The target is a ribonuclease P protein component from Myxococcia: MAAQDSGRRVHTPHFVLVVARGPDEAAPARLGVTVTRKVGSAVLRNRVKRLVREAFRLDRELFGPGIDVVVIAKDGAPTLALSDVQAEWAAVRGLIQRRRREALTAARAVQKEQGP

The starting design is a 94-residue minibinder: SEEEEAAEEARNLAYGYLLALHLKAQELEGEPEVQRELEDVKDVMAEIIIEAEDNEEALKEIVRIGRSLKSAVKNGEPFDAEEYKKRLEEAFEQ

Modelled complex:
């Protein structure tokens, strides 16, 4: 089924970054944000969503084009400053890029199977 | 081991449905109440997937729930967000 495109994951102390191929390899990465209930109240969850969106906007180059990234914020995320989020993601830059390459490569393999 | 591979496969599917539901929620800008309800269930699903870790039975139940919800949203069918959240929270009680 088309819904079986698995999300490749990168774990950091306060986030899970789920990486999948987007619809256009040339387009900038697209962000989705999900915040677990353990983060806290709706106000705190919304603050974390804004924090994540800001970090993604500033550091979009960490992710590269052609992918969708869903960031799942975990317990403790509301205690972070913007610079803490940026540092967490920078520490795993290599893994993010590896997951991106894996996602894009797996999609090309599927296209070849259905080619002429 | 075979148990670890089966759990990883279920986990990959669970995250796949989470991503699919996220994308469907983006398509619901014209129906903000339905969009909010779907976002609420998606938030619970993400939490439960993380808590499930290597629990294959729980992950398979999460996949069944995600498939059901995706189908309902795709078909424009009403869904009971509180019931879906309850089912997700009970995934460990198989």
């Amino acid at each position: 089924m088309a819904a079986q495109d698995s999300g490749r994951r990168v774990h950091t102390p306060h986030f899970v970054l789920v990486v999948a191929r987007g619809p256009d390899e040339a387009a900038p990465a697209r962000l989705g944000v999900t915040v677990t209930r353990k983060v806290g109240s709706a106000v705190l969850r919304n603050r974390v969503k804004r924090l994540v969106r800001e970090a993604f906007r500033l550091d979009r180059e960490l992710f590269g084009p052609g992918i969708d990234v869903v960031v799942i914020a975990k317990d403790g995320a509301p205690t972070l400053a913007l610079s803490d989020v940026q540092a967490e993601w920078a520490a795993v830059r290599g893994l993010i890029q590896r997951r991106r390459r894996e996602a894009l490569t797996a999609a090309r393999a599927v296209q070849k199977e259905q080619g002429p | 081991s075979e148990e670890e591979e089966a759990a990883e496969e279920a986990r990959n599917l669970a995250y796949g449905y989470l991503l699919a539901l996220h994308l469907k929620a983006q398509e619901l800008e014209g129906e903000p109440e339905v969009q909010r309800e779907l976002e609420d269930v998606k938030d619970v699903m993400a939490e439960i997937i993380i808590e499930a870790e290597d629990n294959e039975e729980a992950l398979k139940e999460i996949v069944r729930i995600g498939r059901s919800l995706k189908s309902a949203v795709k078909n424009g069918e009403p869904f009971d967000a509180e019931e879906y959240k309850k089912r997700l929270e009970e995934a460990f009680e198989q």

The site is the face of a target sheet, where V16, V18, V70 and I72 form a hydrophobic patch. Around it lie R9, T34, the N-terminal loop and a helix bearing R37 and K38. The binder meets this surface mainly with helices 1 and 2.

All structures and binding changes here are a model's predictions, not observations. Mutations are always in the binder, and each design is built on and compared with the incumbent, the best design so far.

What is the verdict on R11W/N12E/Y15W/Y17L: a help, a hindrance, or neither?

Prediction: A large hindrance. These helix 1 mutations replace three residues touching target R9, including hydrogen-bonding N12, and one touching target A3. The model can no longer place the binder reliably, and no single mutation can be blamed. The starting design remains the incumbent.

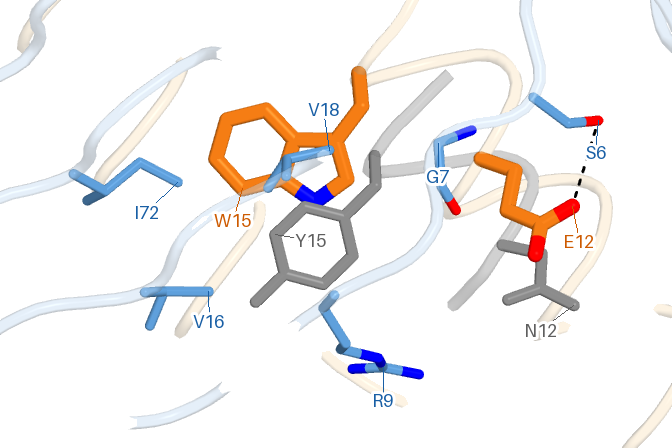
Y15W and N12E near target R9, V18 and I72, with old side chains in gray, new ones in orange and target residues in blue. These views use one predicted model apiece and draw its polar contacts as dashes; the text follows the consensus of the predictions, so the two can differ.

How does K70R affect the bound state?

Prediction: It is essentially unaltered. The lysine, in helix 3, only grazes target A3, and the arginine finds no lasting partner. Keeping the charge at so peripheral a position seems to matter little. The mutation is not kept.

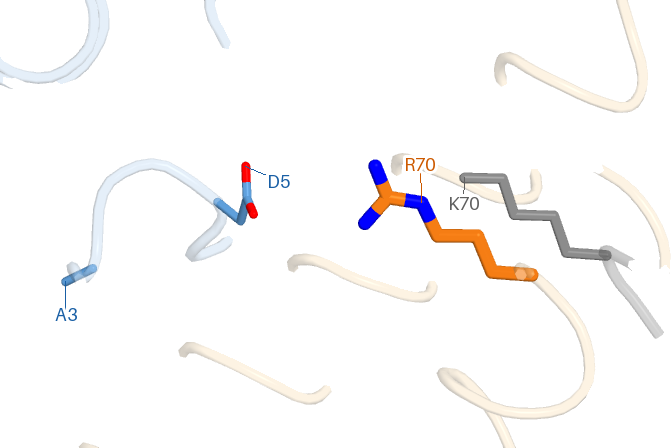
K70R with target A3 and D5.

If Y15W/L23I/E47A were the only difference from the incumbent, would binding remain the same?

Prediction: No, it would decrease. Tryptophan keeps the tyrosine's partners and adds target V16, while binder position 23 stays marginal. In helix 2, alanine still touches target T36 but cannot form the glutamate's salt bridge to target R37. The binder also shifts, drawing its H22 off target G32. Either the lost bridge or the bulkier ring could be responsible.

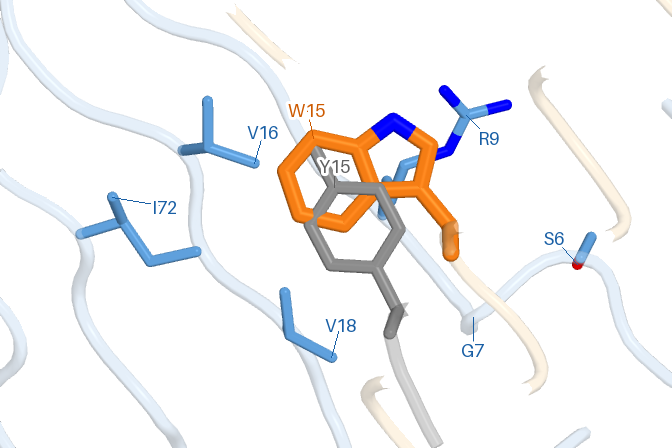
Y15W with target R9, V16, V18 and I72.

Would an R11L/L13I/Y15W/L19N variant beat the incumbent?

Prediction: Probably not; it would fall short. Leucine at binder position 11 removes a like-charge pairing with target R9, position 13 stays peripheral, and tryptophan touches what tyrosine did. Asparagine at 19 reaches target A20 as well as V70, but a polar amide against these nonpolar residues may cost more than it gains.

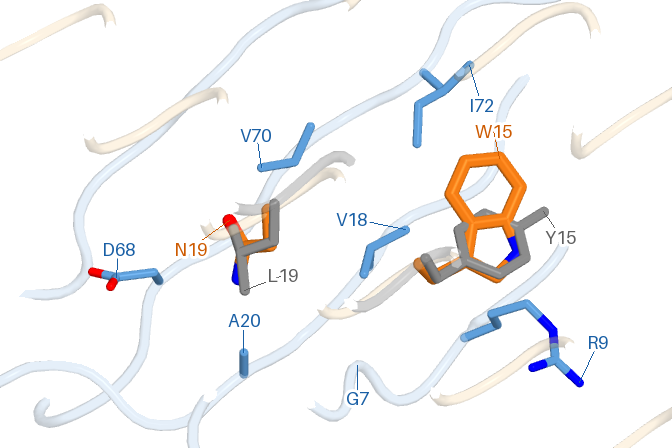
Y15W and L19N with target R9, V18, A20, V70 and I72.

Does N12P bind more tightly or more loosely than the incumbent?

Prediction: Far more loosely. The asparagine hydrogen-bonds to target R9, and with proline no dependable binding arrangement emerges. Proline lacks both that side-chain amide and the backbone NH a helix relies on, so it probably distorts helix 1 as well.

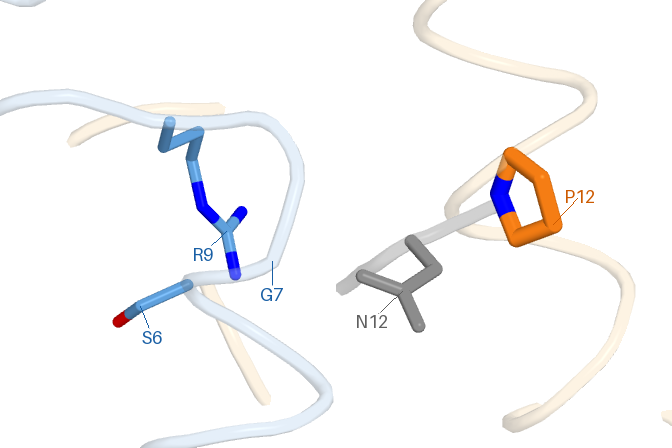
N12P with target S6, G7 and R9.

Is Y15F/D43S/I50T a help, a hindrance, or neither?

Prediction: A hindrance. Phenylalanine keeps the tyrosine's contacts and adds target G7 and V16. In helix 2, serine trades contact with target T34 for a hydrogen bond to the V35 backbone, and the smaller, more polar threonine leaves target V16 for I72. Binder K42 loses its hydrogen bond to target T34, and binder A46 leaves target I72. A poorer seating of helix 2 may outweigh the gains.

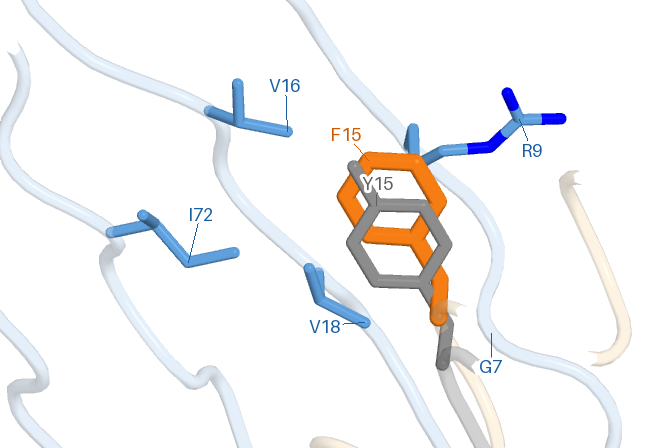
Y15F with target G7, R9, V16, V18 and I72.

What does I50H do to the bound state?

Prediction: It is strongly destabilised. The isoleucine rests against target V16 and K74, and with histidine the binder's placement becomes uncertain. A flat, polar ring is probably a poor substitute for a branched hydrocarbon at this edge of the patch.

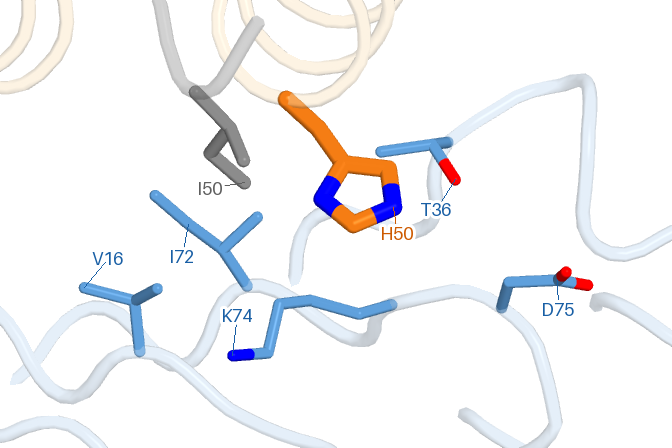
I50H with target V16, I72 and K74.

With E51Q as the only change, would binding remain the same?

Prediction: Yes, roughly. The glutamate in helix 2 forms a salt bridge with target K38, which the neutral glutamine merely brushes. That bridge appears to be worth little, as is common when water competes for both charges. The incumbent stays.

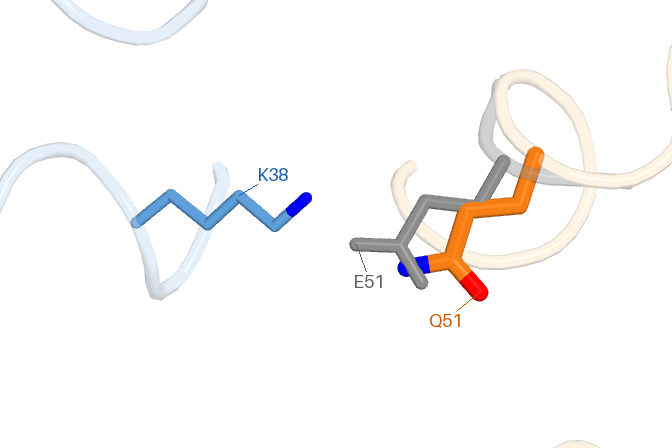
E51Q with target K38.

Assuming E8Y/Y15D/K42H/A46M were built, would it beat the incumbent?

Prediction: Probably not; it would fall far short. The mutations remove a salt bridge to target R9, put a charge beside the hydrophobic patch, replace a hydrogen-bond donor to target T34 and enlarge an alanine lying against target T34 and I72. No trustworthy complex results, and the individual effects cannot be separated.

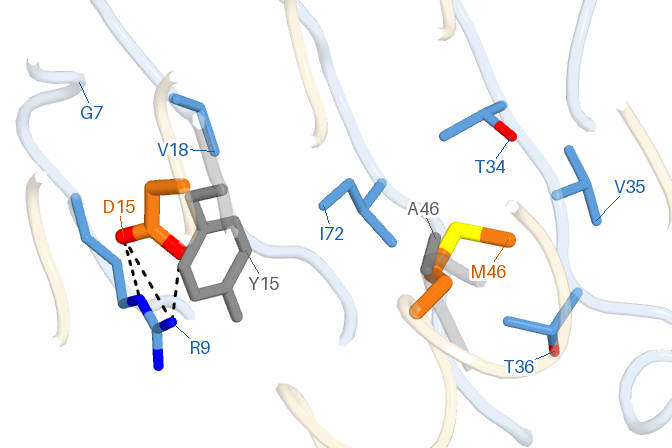
Y15D and A46M with target R9, V18, T34 and I72.

Is Y15V a tighter or a looser binder than the incumbent?

Prediction: Looser. The tyrosine spans target R9, V18 and I72, and with valine the model cannot settle on a position for the binder. Valine is hydrophobic but probably too short to cover that stretch.

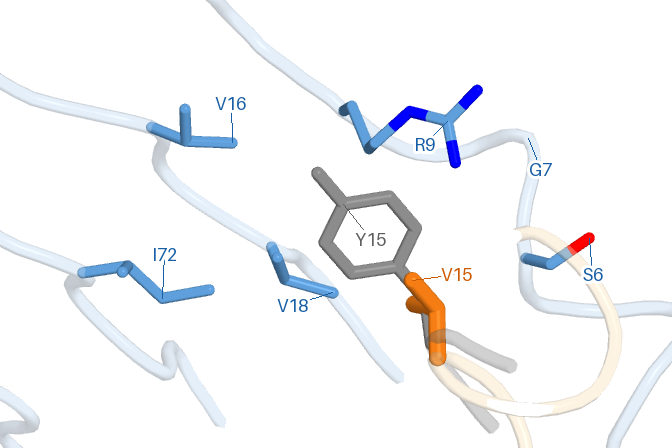
Y15V with target R9, V18 and I72.

Does R11Y/L13Q/Y15W/Y17I help binding, hinder it, or neither?

Prediction: It hinders it greatly. Two large rings now occupy positions facing target R9, while the residues near target Q4 and A3 also change. Crowding is possible, but the modelled complex is too uncertain to show a cause.

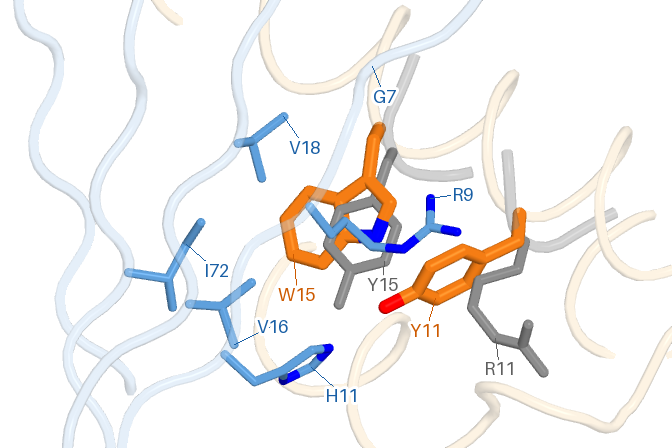
Y15W and R11Y with target R9, H11, V18 and I72.

How would you characterise the impact of Y15H on the bound state?

Prediction: It is strongly destabilised. Histidine keeps an aromatic ring over target R9, V18 and I72 in principle, yet yields no reliable docking. Being smaller and more polar than tyrosine, it suggests that a ring alone is not enough.

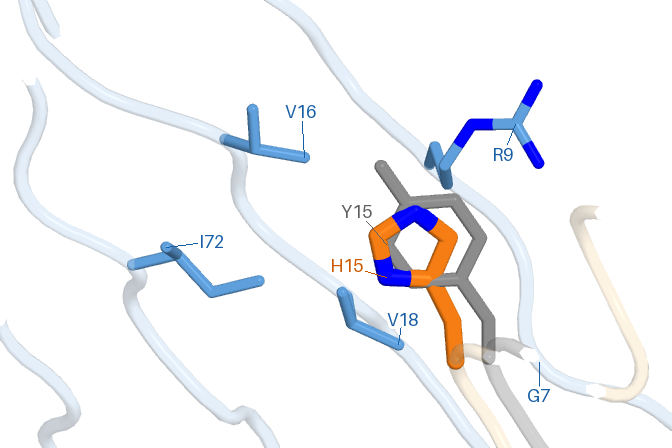
Y15H with target R9, V18 and I72.

If the incumbent carried E8M/R11L/Y17K, would binding remain the same?

Prediction: No, it would decrease. Methionine gives up the salt bridge to target R9, and both it and the leucine only skim that arginine. Lysine loses the tyrosine's contact with target A3. Removing the repulsion between binder R11 and target R9 apparently does not make up for these losses.

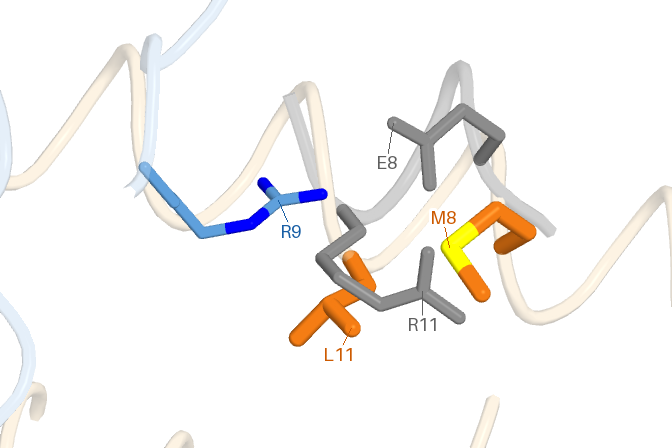
R11L and E8M with target R9.

Would an L19V variant outdo the incumbent?

Prediction: Most likely yes, by a wide margin. Leucine, in helix 1, touches only target V70, whereas the shorter valine meets V18, A20 and V70. Binder E53 gains a hydrogen bond to target H11 and binder K70 a salt bridge to target D5, though binder R11 leaves target R9. The smaller side chain plausibly lets the helix sit more snugly on the sheet. Asparagine also reached A20, in a design that lost, so staying nonpolar may matter too. L19V becomes the incumbent.

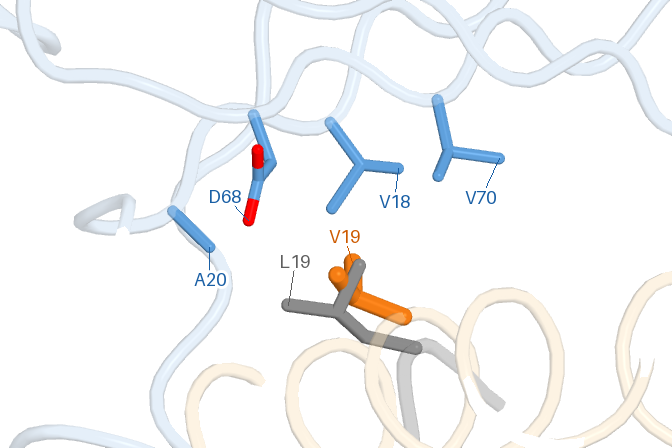
L19V with target V18, A20 and V70.

Does L23F/D54G/K70L bind more tightly or more loosely than the incumbent?

Prediction: More tightly. Leucine at binder position 23 hardly reached target R30 and D68, while phenylalanine lies against both and L31. The glycine, in a loop, makes no steady contact, and K70L gives up the bridge to target D5. Binder G16 and Y17 engage target Q4, and binder R11 returns to target R9. Meanwhile, binder E8 and N12 lose their bonds to target R9, and binder E53 its bond to target H11. The ring's extra coverage is a likely but unproven contributor. All three mutations are carried forward.

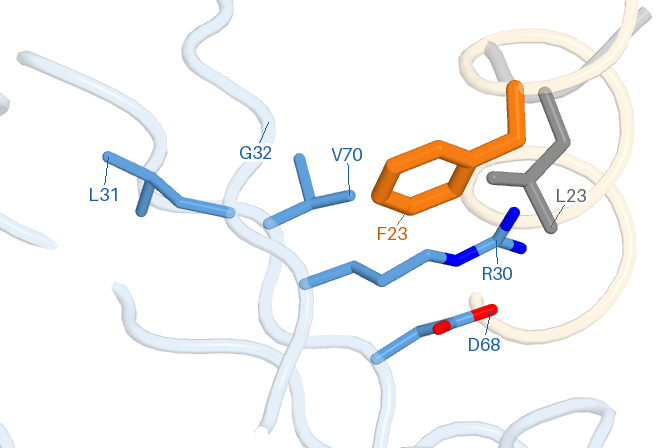
L23F with target R30, L31 and D68.

What is the verdict on R11Y/L13M/L18M/H22F: help, hindrance, or neither?

Prediction: A hindrance. Tyrosine stays against target R9, but methionine at 13 loses target Q4. Methionine at 18 spreads from target I72 to V18 and V70, and phenylalanine adds target T34 to the histidine's G32 and V70. Yet binder Y15, V19 and V44 lose target I72, D68 and R37, respectively. The added bulk may displace its neighbours, and the incumbent is unchanged.

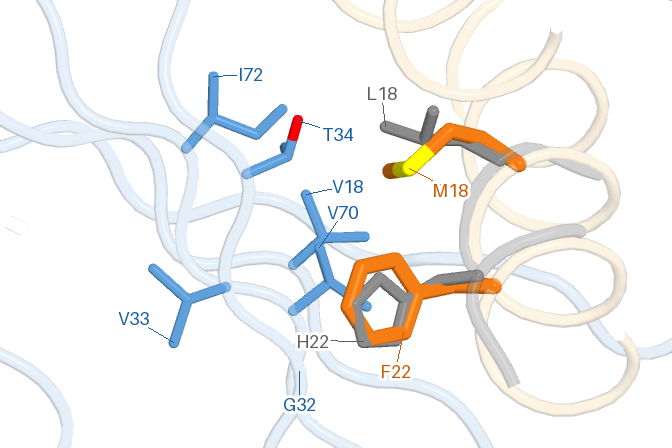
H22F and L18M with target V18, G32, T34, V70 and I72.

What is the impact of H22V/K42Y/D43M/S71E on the bound state?

Prediction: It is stabilised. Valine keeps the histidine's contacts with target G32 and V70 using a small nonpolar group. In helix 2, two charged residues that were now scarcely touching the target give way to a tyrosine against target T34 and a methionine along target V35, R37 and R45. Binder position 71 stays out of contact. Binder Q26 gains a hydrogen bond to the target L31 backbone, though binder Y15 and V19 lose target I72 and D68. Fuller packing by helix 2 is a plausible explanation, but no mutation is tested alone. All four join the incumbent.

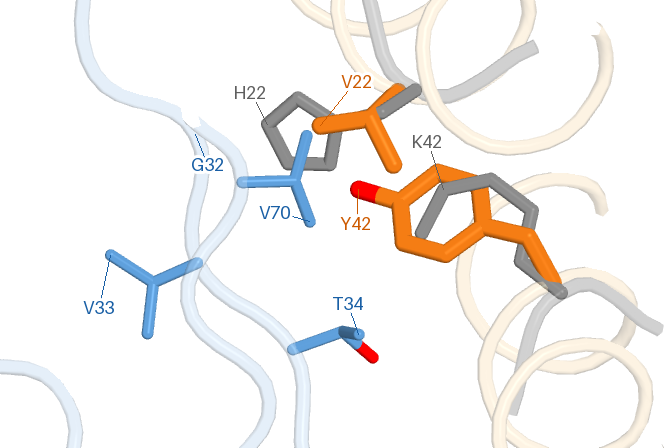
H22V and K42Y with target G32, T34 and V70.

If N12H/Y15D/Y17R/M43F were the only difference from the incumbent, would binding remain the same?

Prediction: No, it would decrease. Histidine adds a hydrogen bond to target R8, and aspartate keeps the tyrosine's partners while forming a salt bridge with target R9. Arginine moves from target Q4 to A3, binder L13 and G16 also release Q4, and phenylalanine trades target R45 for T36. The new polar bonds may not repay the loss of Q4 and the placing of a charge beside target V18. These mutations are dropped.

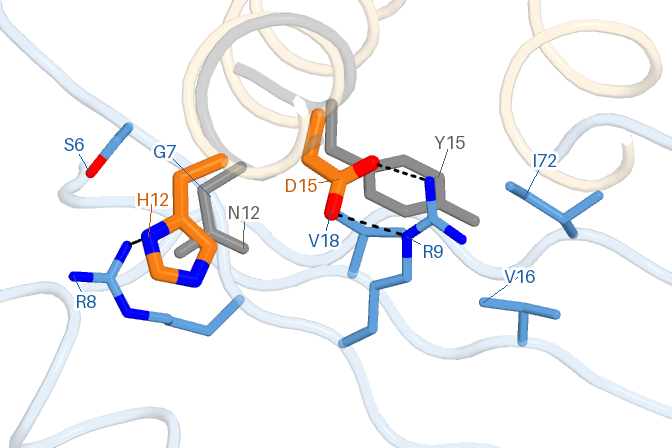
Y15D and N12H with target G7, R8, R9 and V18.

The best design overall carries L19V/H22V/L23F/K42Y/D43M/D54G/K70L/S71E and is predicted to bind far better than the starting design: SEEEEAAEEARNLAYGYLVALVFKAQELEGEPEVQRELEDVYMVMAEIIIEAEGNEEALKEIVRIGRSLLEAVKNGEPFDAEEYKKRLEEAFEQ

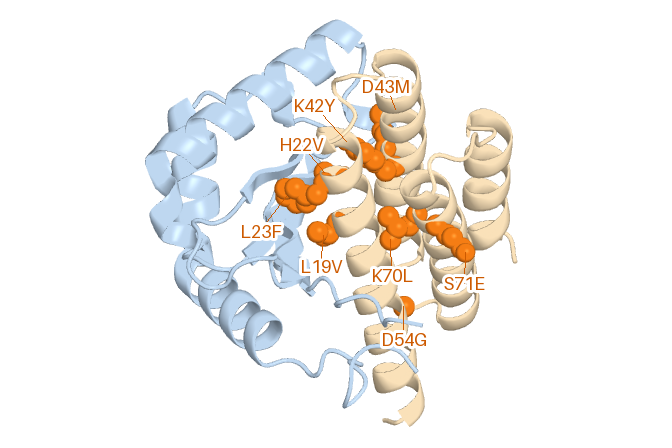
The whole final complex, with the target in pale blue, the binder in pale orange and side chains that differ from the start as orange spheres.

What does this target want from a binder?

The predictions favor closely fitted nonpolar side chains across its sheet. The clearest cases are a small valine at binder position 19, over target V18, A20 and V70, and isoleucine at 50, against target V16 and I72. Position 15 does best with tyrosine beside target R9 and V18: valine and histidine each lose alone, and every combination containing tryptophan, phenylalanine or aspartate loses too.

With evidence only from grouped mutations, the predictions also favor valine at binder position 22 over target G32 and V70, phenylalanine at 23 against target R30 and L31, tyrosine at 42 on target T34, and methionine at 43 along target R37 and R45. Binder L18 continues to cover target I72.

At the rim, the best design pairs binder E47 and E89 with target R37 and binder E53 with target R9, while helix 1 holds the target's loop at Q4 and G7. Not every salt bridge counts, since the one to target K38 appears dispensable. The predictions argue against proline at binder position 12, polar substitutions over the hydrophobic patch, and bulk added where the helices already fit closely.